A histidine on a strand of the sulfurtransferase TusC, from an Oceanospirillaceae bacterium, stands out from the mostly nonpolar residues around it. It lies within the site addressed here by a 125-residue nanobody. All structures and binding outcomes below come from computational prediction, and none has been measured in an assay.

Target sequence: MSTLIVLRSTPYGNTNAKDALDVVLTLAAFEQQPALLYQGLGVQQLLLDASMQSPFKHVGKILGALPMYDVEQVYVDLASMEEYGILPQQLASLPVACHLLTSHQVSDLMHSHQHVMVF

Starting nanobody: QVQLQESGGGLVQPGGSLRLSCAASGFTFSLYAMGWFRQAPGKEREFVAASMSVVGTTNYADSVKGRFTISTDNAKNTVYLQMNSLNSGDTAVYYCAAGNIVSPDGTRPSYYNYWGQGTQVTVSS

Numbering runs sequentially along each chain, without an antibody scheme. The nanobody's CDR3 lies along target residues A97 to L100, including that histidine, H99, and reaches target E72. CDR1 and CDR2 meet the target around P88. Every substitution is in the binder, and each trial is compared with the parent sequence, the best design up to that point.

The first trial, R108K, replaces a CDR3 arginine that rests against target E72 and forms a salt bridge with it. Predicted affinity is essentially unchanged, and the parent sequence stays. Lysine keeps the salt bridge, though the packing goes, as does the hydrogen bond from binder S110 to E72. The positive charge seems to be the useful part.

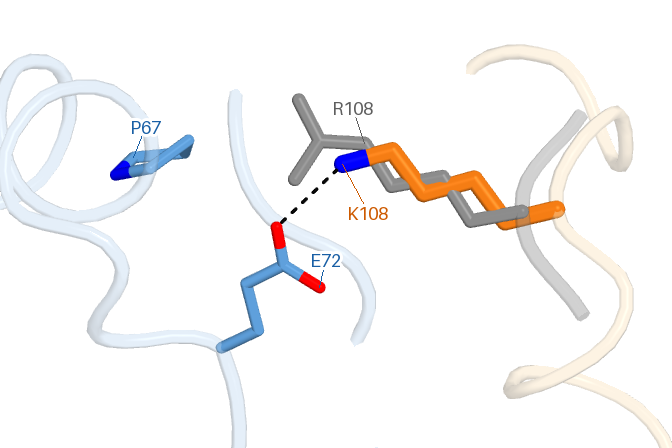
R108K near target P67 and E72, with the old side chain gray, the new one orange and target residues blue. In every panel, a dashed line is a polar contact in that particular model; the discussion ignores those that don't recur across predictions.

I101N+S103T changes a CDR3 isoleucine lying against target A97 and H99, and a serine that also touches A97. Predicted affinity falls sharply. The model cannot place the variant reliably. Asparagine may cover the strand poorly, or threonine may crowd it, but the effects cannot be separated.

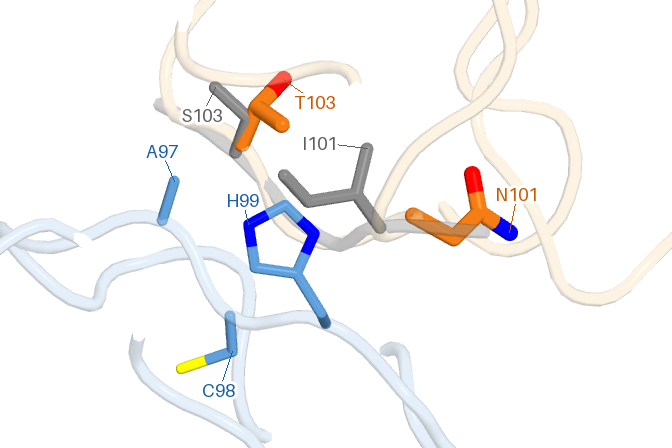
I101N+S103T with target A97, C98 and H99.

Y111D exchanges a CDR3 tyrosine resting on target A97 for a small acidic residue. This is predicted to destabilize the complex greatly, leaving no dependable pose. In this parent sequence, trading a ring for a charge beside a nonpolar patch may cost more than the neighboring residues can make up.

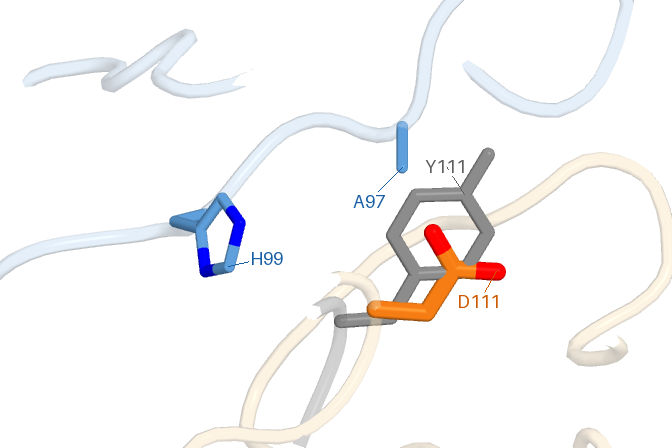
Y111D with target A97 and H99.

Binder N100, in CDR3, pairs its backbone with that of target L100 and also hydrogen-bonds to that backbone through its side chain. With N100E, predicted affinity falls and the binding mode becomes uncertain. Glutamate is longer and lacks the amide hydrogen-bond donor, so it probably cannot meet the strand in the same way.

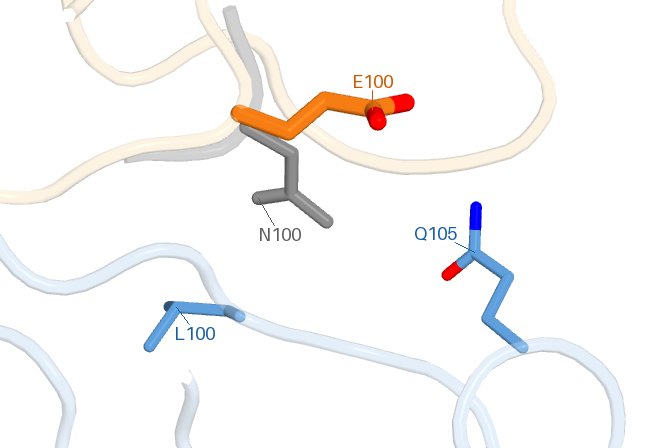
N100E with target L100 and Q105.

V102Y+Y114H alters two CDR3 positions. The valine nestles against target P88, L91 and A92 and pairs its backbone with C98, while the tyrosine only grazes target Q105. A large fall in predicted affinity follows, with no trustworthy pose. An aromatic ring may be too big for the valine's place, although Y114H could contribute.

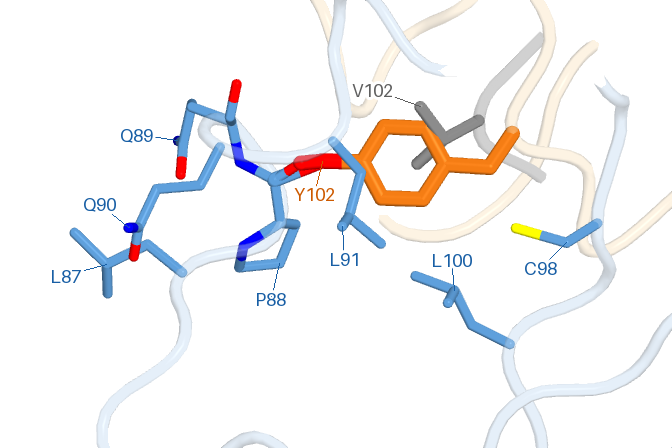
V102Y with target L87, P88, Q89, Q90, L91, C98 and L100.

V54I+N100D enlarges a CDR2 valine that touches target P88 and Q89, and replaces the asparagine bonded to the target L100 backbone. The pair is predicted to destabilize the complex severely. No firm pose emerges. Aspartate keeps asparagine's shape but loses its donor, a plausible cause that cannot be separated from the added bulk at binder position 54.

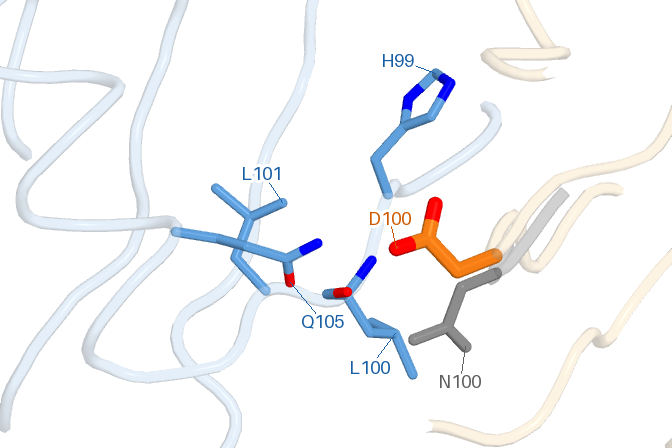
N100D with target H99, L100, L101 and Q105.

V54H puts histidine in place of the same valine against target P88 and Q89. Predicted affinity falls, and the nanobody's placement is unresolved. A compact nonpolar side chain probably suits the proline surface better than a larger, polar ring.

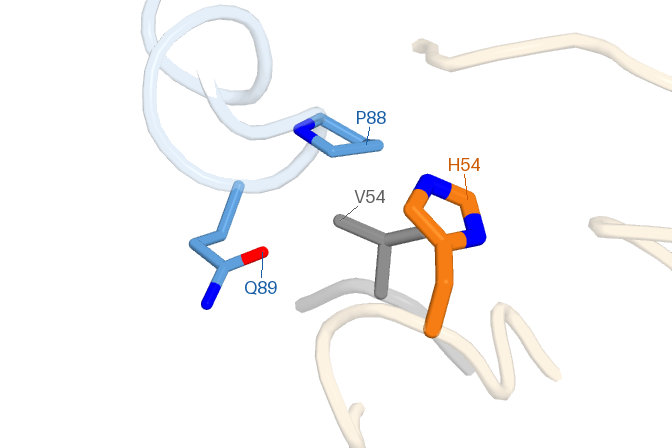
V54H with target P88 and Q89.

V102Q changes only the valine that sits among target P88, L91 and A92. Here predicted affinity falls steeply, without a reliable pose. Glutamine likely brings a polar amide into nonpolar surroundings, and it may also disturb the backbone pairing with target C98.

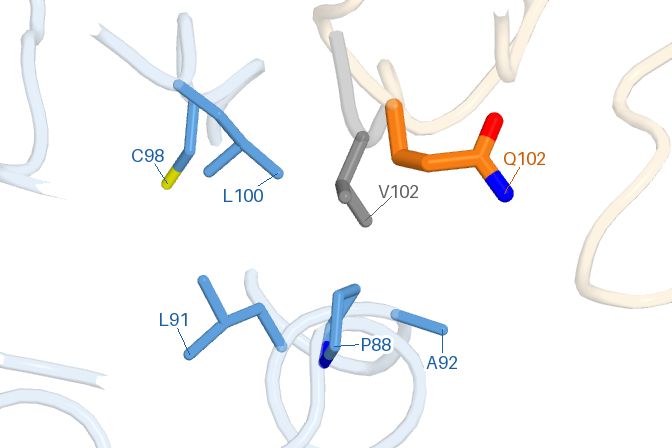
V102Q, laid onto the earlier design's pose, with target P88, L91, A92, C98 and L100.

N100R returns to the asparagine that hydrogen-bonds to the target L100 backbone. The substitution is predicted to destabilize the complex, and its contacts cannot be read with confidence. Since either charge fares worse here, the position seems to favor a short, neutral amide.

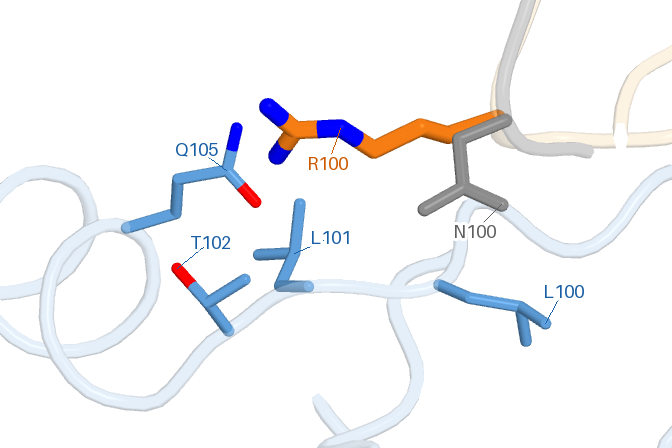
N100R, laid onto the earlier design's pose, with target L100, L101, T102 and Q105.

I101T+Y111D replaces the isoleucine on target A97 and H99 together with the tyrosine on A97. Predicted affinity rises, and this becomes the parent sequence. Binder T101 keeps the packing and adds a hydrogen bond to H99, while D111 only brushes A97 and H99. Binder N113 and the S110 backbone also gain hydrogen bonds to H99, and S110 settles against target E72. Because Y111D alone is strongly unfavorable, I101T makes the difference in this background, perhaps by letting the loop adjust around the histidine.

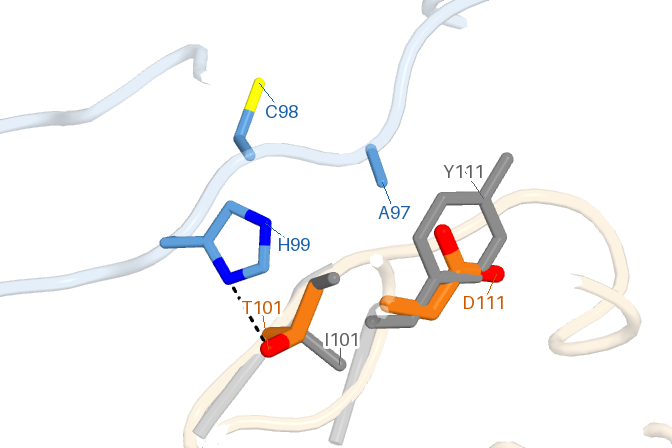
I101T+Y111D with target A97, C98 and H99.

T107V+N113T changes a CDR3 threonine with no persistent target contact and the asparagine now hydrogen-bonded to target H99. The pair is predicted to stabilize the complex and is carried forward. Binder V107 likewise makes no lasting contact, and T113 only skims H99. Binder N100 gains packing against target L100, while T101 loses it against A97. These contacts do not clearly explain the gain, and neither substitution can be credited alone.

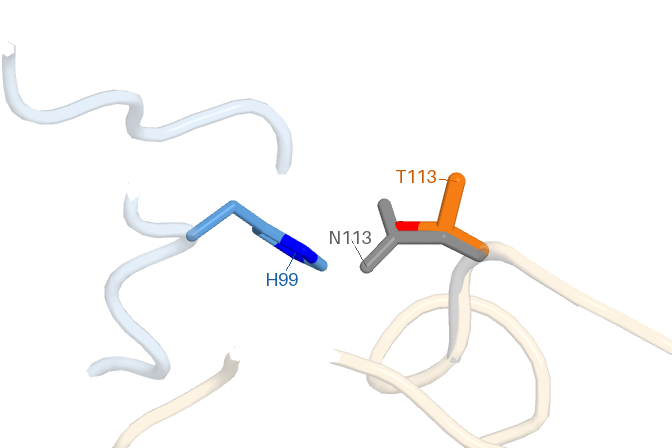
N113T with target H99.

V102A shortens the valine, which in this parent sequence touches target P88 and L91 and still pairs with the C98 backbone. The fall in predicted affinity is large, and the pose is no longer well defined. Alanine probably leaves the space underfilled. Taken with the glutamine and tyrosine trials, this suggests that both size and nonpolar character matter.

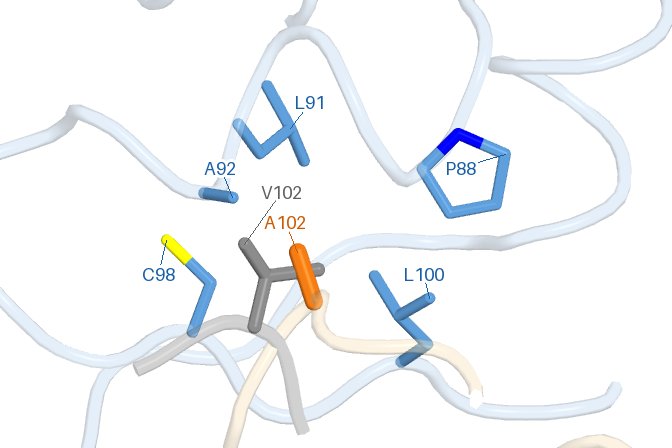
V102A with target P88, L91, A92, C98 and L100.

F29L+R108Q replaces a CDR1 phenylalanine at the edge of target T102 and Q105, and the arginine salt-bridged to target E72. Together they are predicted to destabilize the complex greatly. The model settles on no clear pose. Glutamine, unlike lysine, cannot form the salt bridge, but F29L may also upset the shape of CDR1.

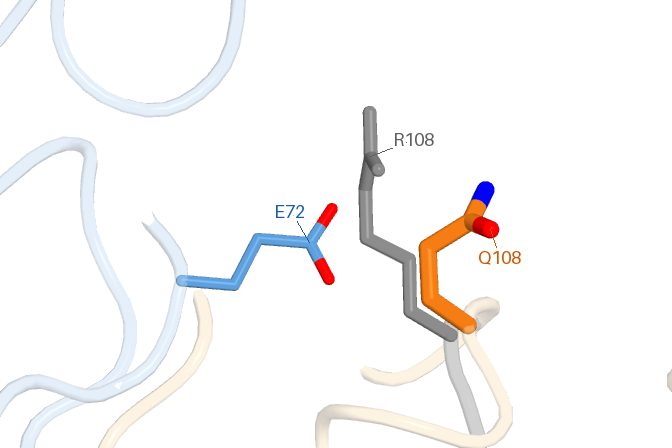
R108Q, laid onto the earlier design's pose, with target E72.

Y32F+T101S removes the hydroxyl from a CDR1 tyrosine lying against target P88 and L100, and the methyl from the threonine that touches and hydrogen-bonds to target H99. Predicted affinity falls a long way, and the pose is uncertain. Serine could still hydrogen-bond, so lost branching at binder position 101 is a possible cause, as is the missing tyrosine hydroxyl.

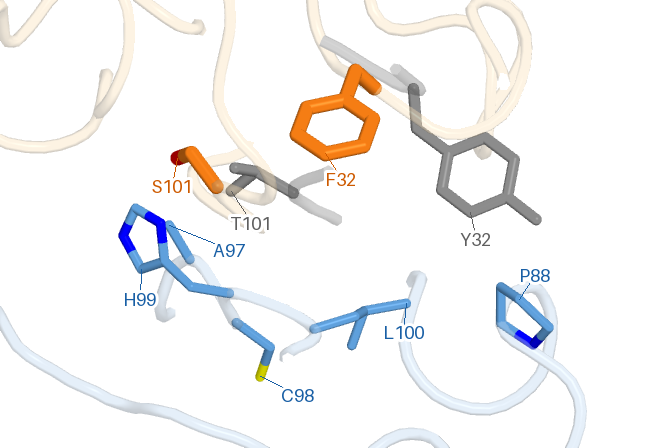
Y32F+T101S, laid onto the earlier design's pose, with target P88, A97, C98, H99 and L100.

D111T replaces the aspartate that lightly touches target A97 and H99. The substitution is predicted to stabilize the complex and joins the parent sequence. Binder T111 makes similarly faint contact, but T101 regains its packing against A97. The benefit may be indirect, with a neutral residue letting the loop sit better against the strand.

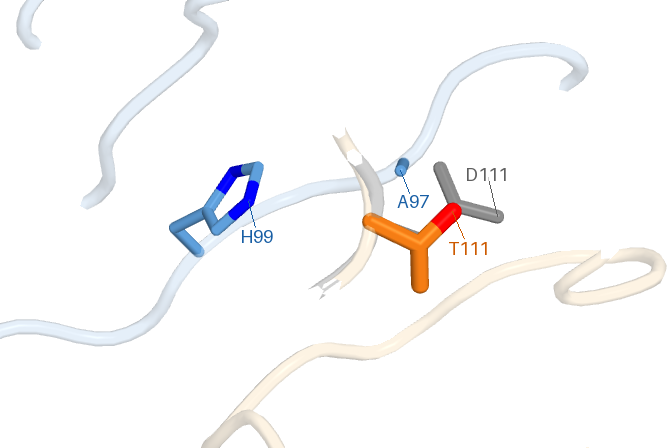
D111T with target A97 and H99.

T101L puts leucine in place of the threonine resting on target A97 and H99. Predicted affinity falls sharply and no dependable pose remains, so the parent sequence stays. Isoleucine and threonine both branch at the beta carbon, which favors an extended backbone. Leucine, asparagine and serine do not, and this may explain why variants carrying them fare poorly.

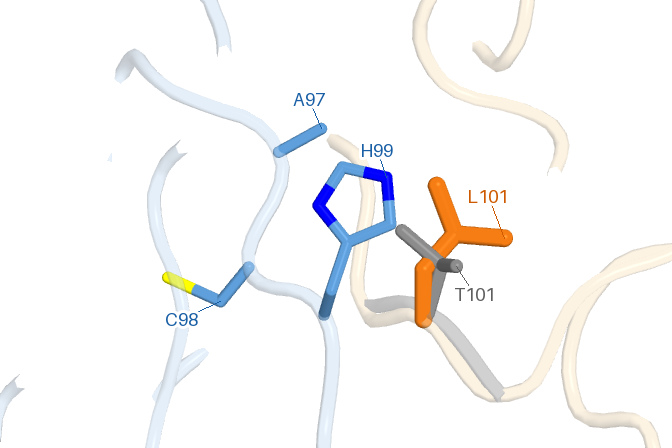
T101L with target A97, C98 and H99.

The best design overall carries I101T+T107V+Y111T+N113T. Its predicted affinity is far above that of the starting nanobody, and its interface is modelled with confidence.

Final nanobody: QVQLQESGGGLVQPGGSLRLSCAASGFTFSLYAMGWFRQAPGKEREFVAASMSVVGTTNYADSVKGRFTISTDNAKNTVYLQMNSLNSGDTAVYYCAAGNTVSPDGVRPSTYTYWGQGTQVTVSS

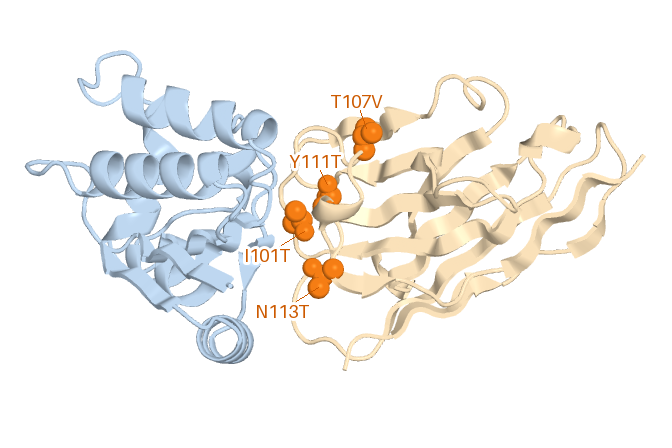
The final complex, with the target pale blue, the binder pale orange and side chains that differ from the start as orange spheres.

Against this target, the predictions favor a CDR3 that pairs its backbone with target C98 and L100. Binder position 100 prefers asparagine's short, neutral amide. Position 101 prefers a beta-branched residue over target A97 and H99, with threonine favored even though its hydrogen bond to H99 does not persist in the final model. Position 102 prefers valine against target P88 and L91. A positive side chain at binder position 108, arginine or lysine, suits target E72, which binder S110 also hydrogen-bonds to in the final design. Binder Y32 and V54 cover target P88, and a neutral threonine is favored over aspartate at binder position 111.

The predictions argue against charge at binder position 100, a smaller or polar residue at 102, leucine at 101 and histidine at 54. Bulk at 102 and loss of charge at 108 also look risky, though each appears only alongside another substitution. Neighboring CDR3 positions are best judged together, since a substitution that lowers predicted affinity alone can be part of a pair that raises it.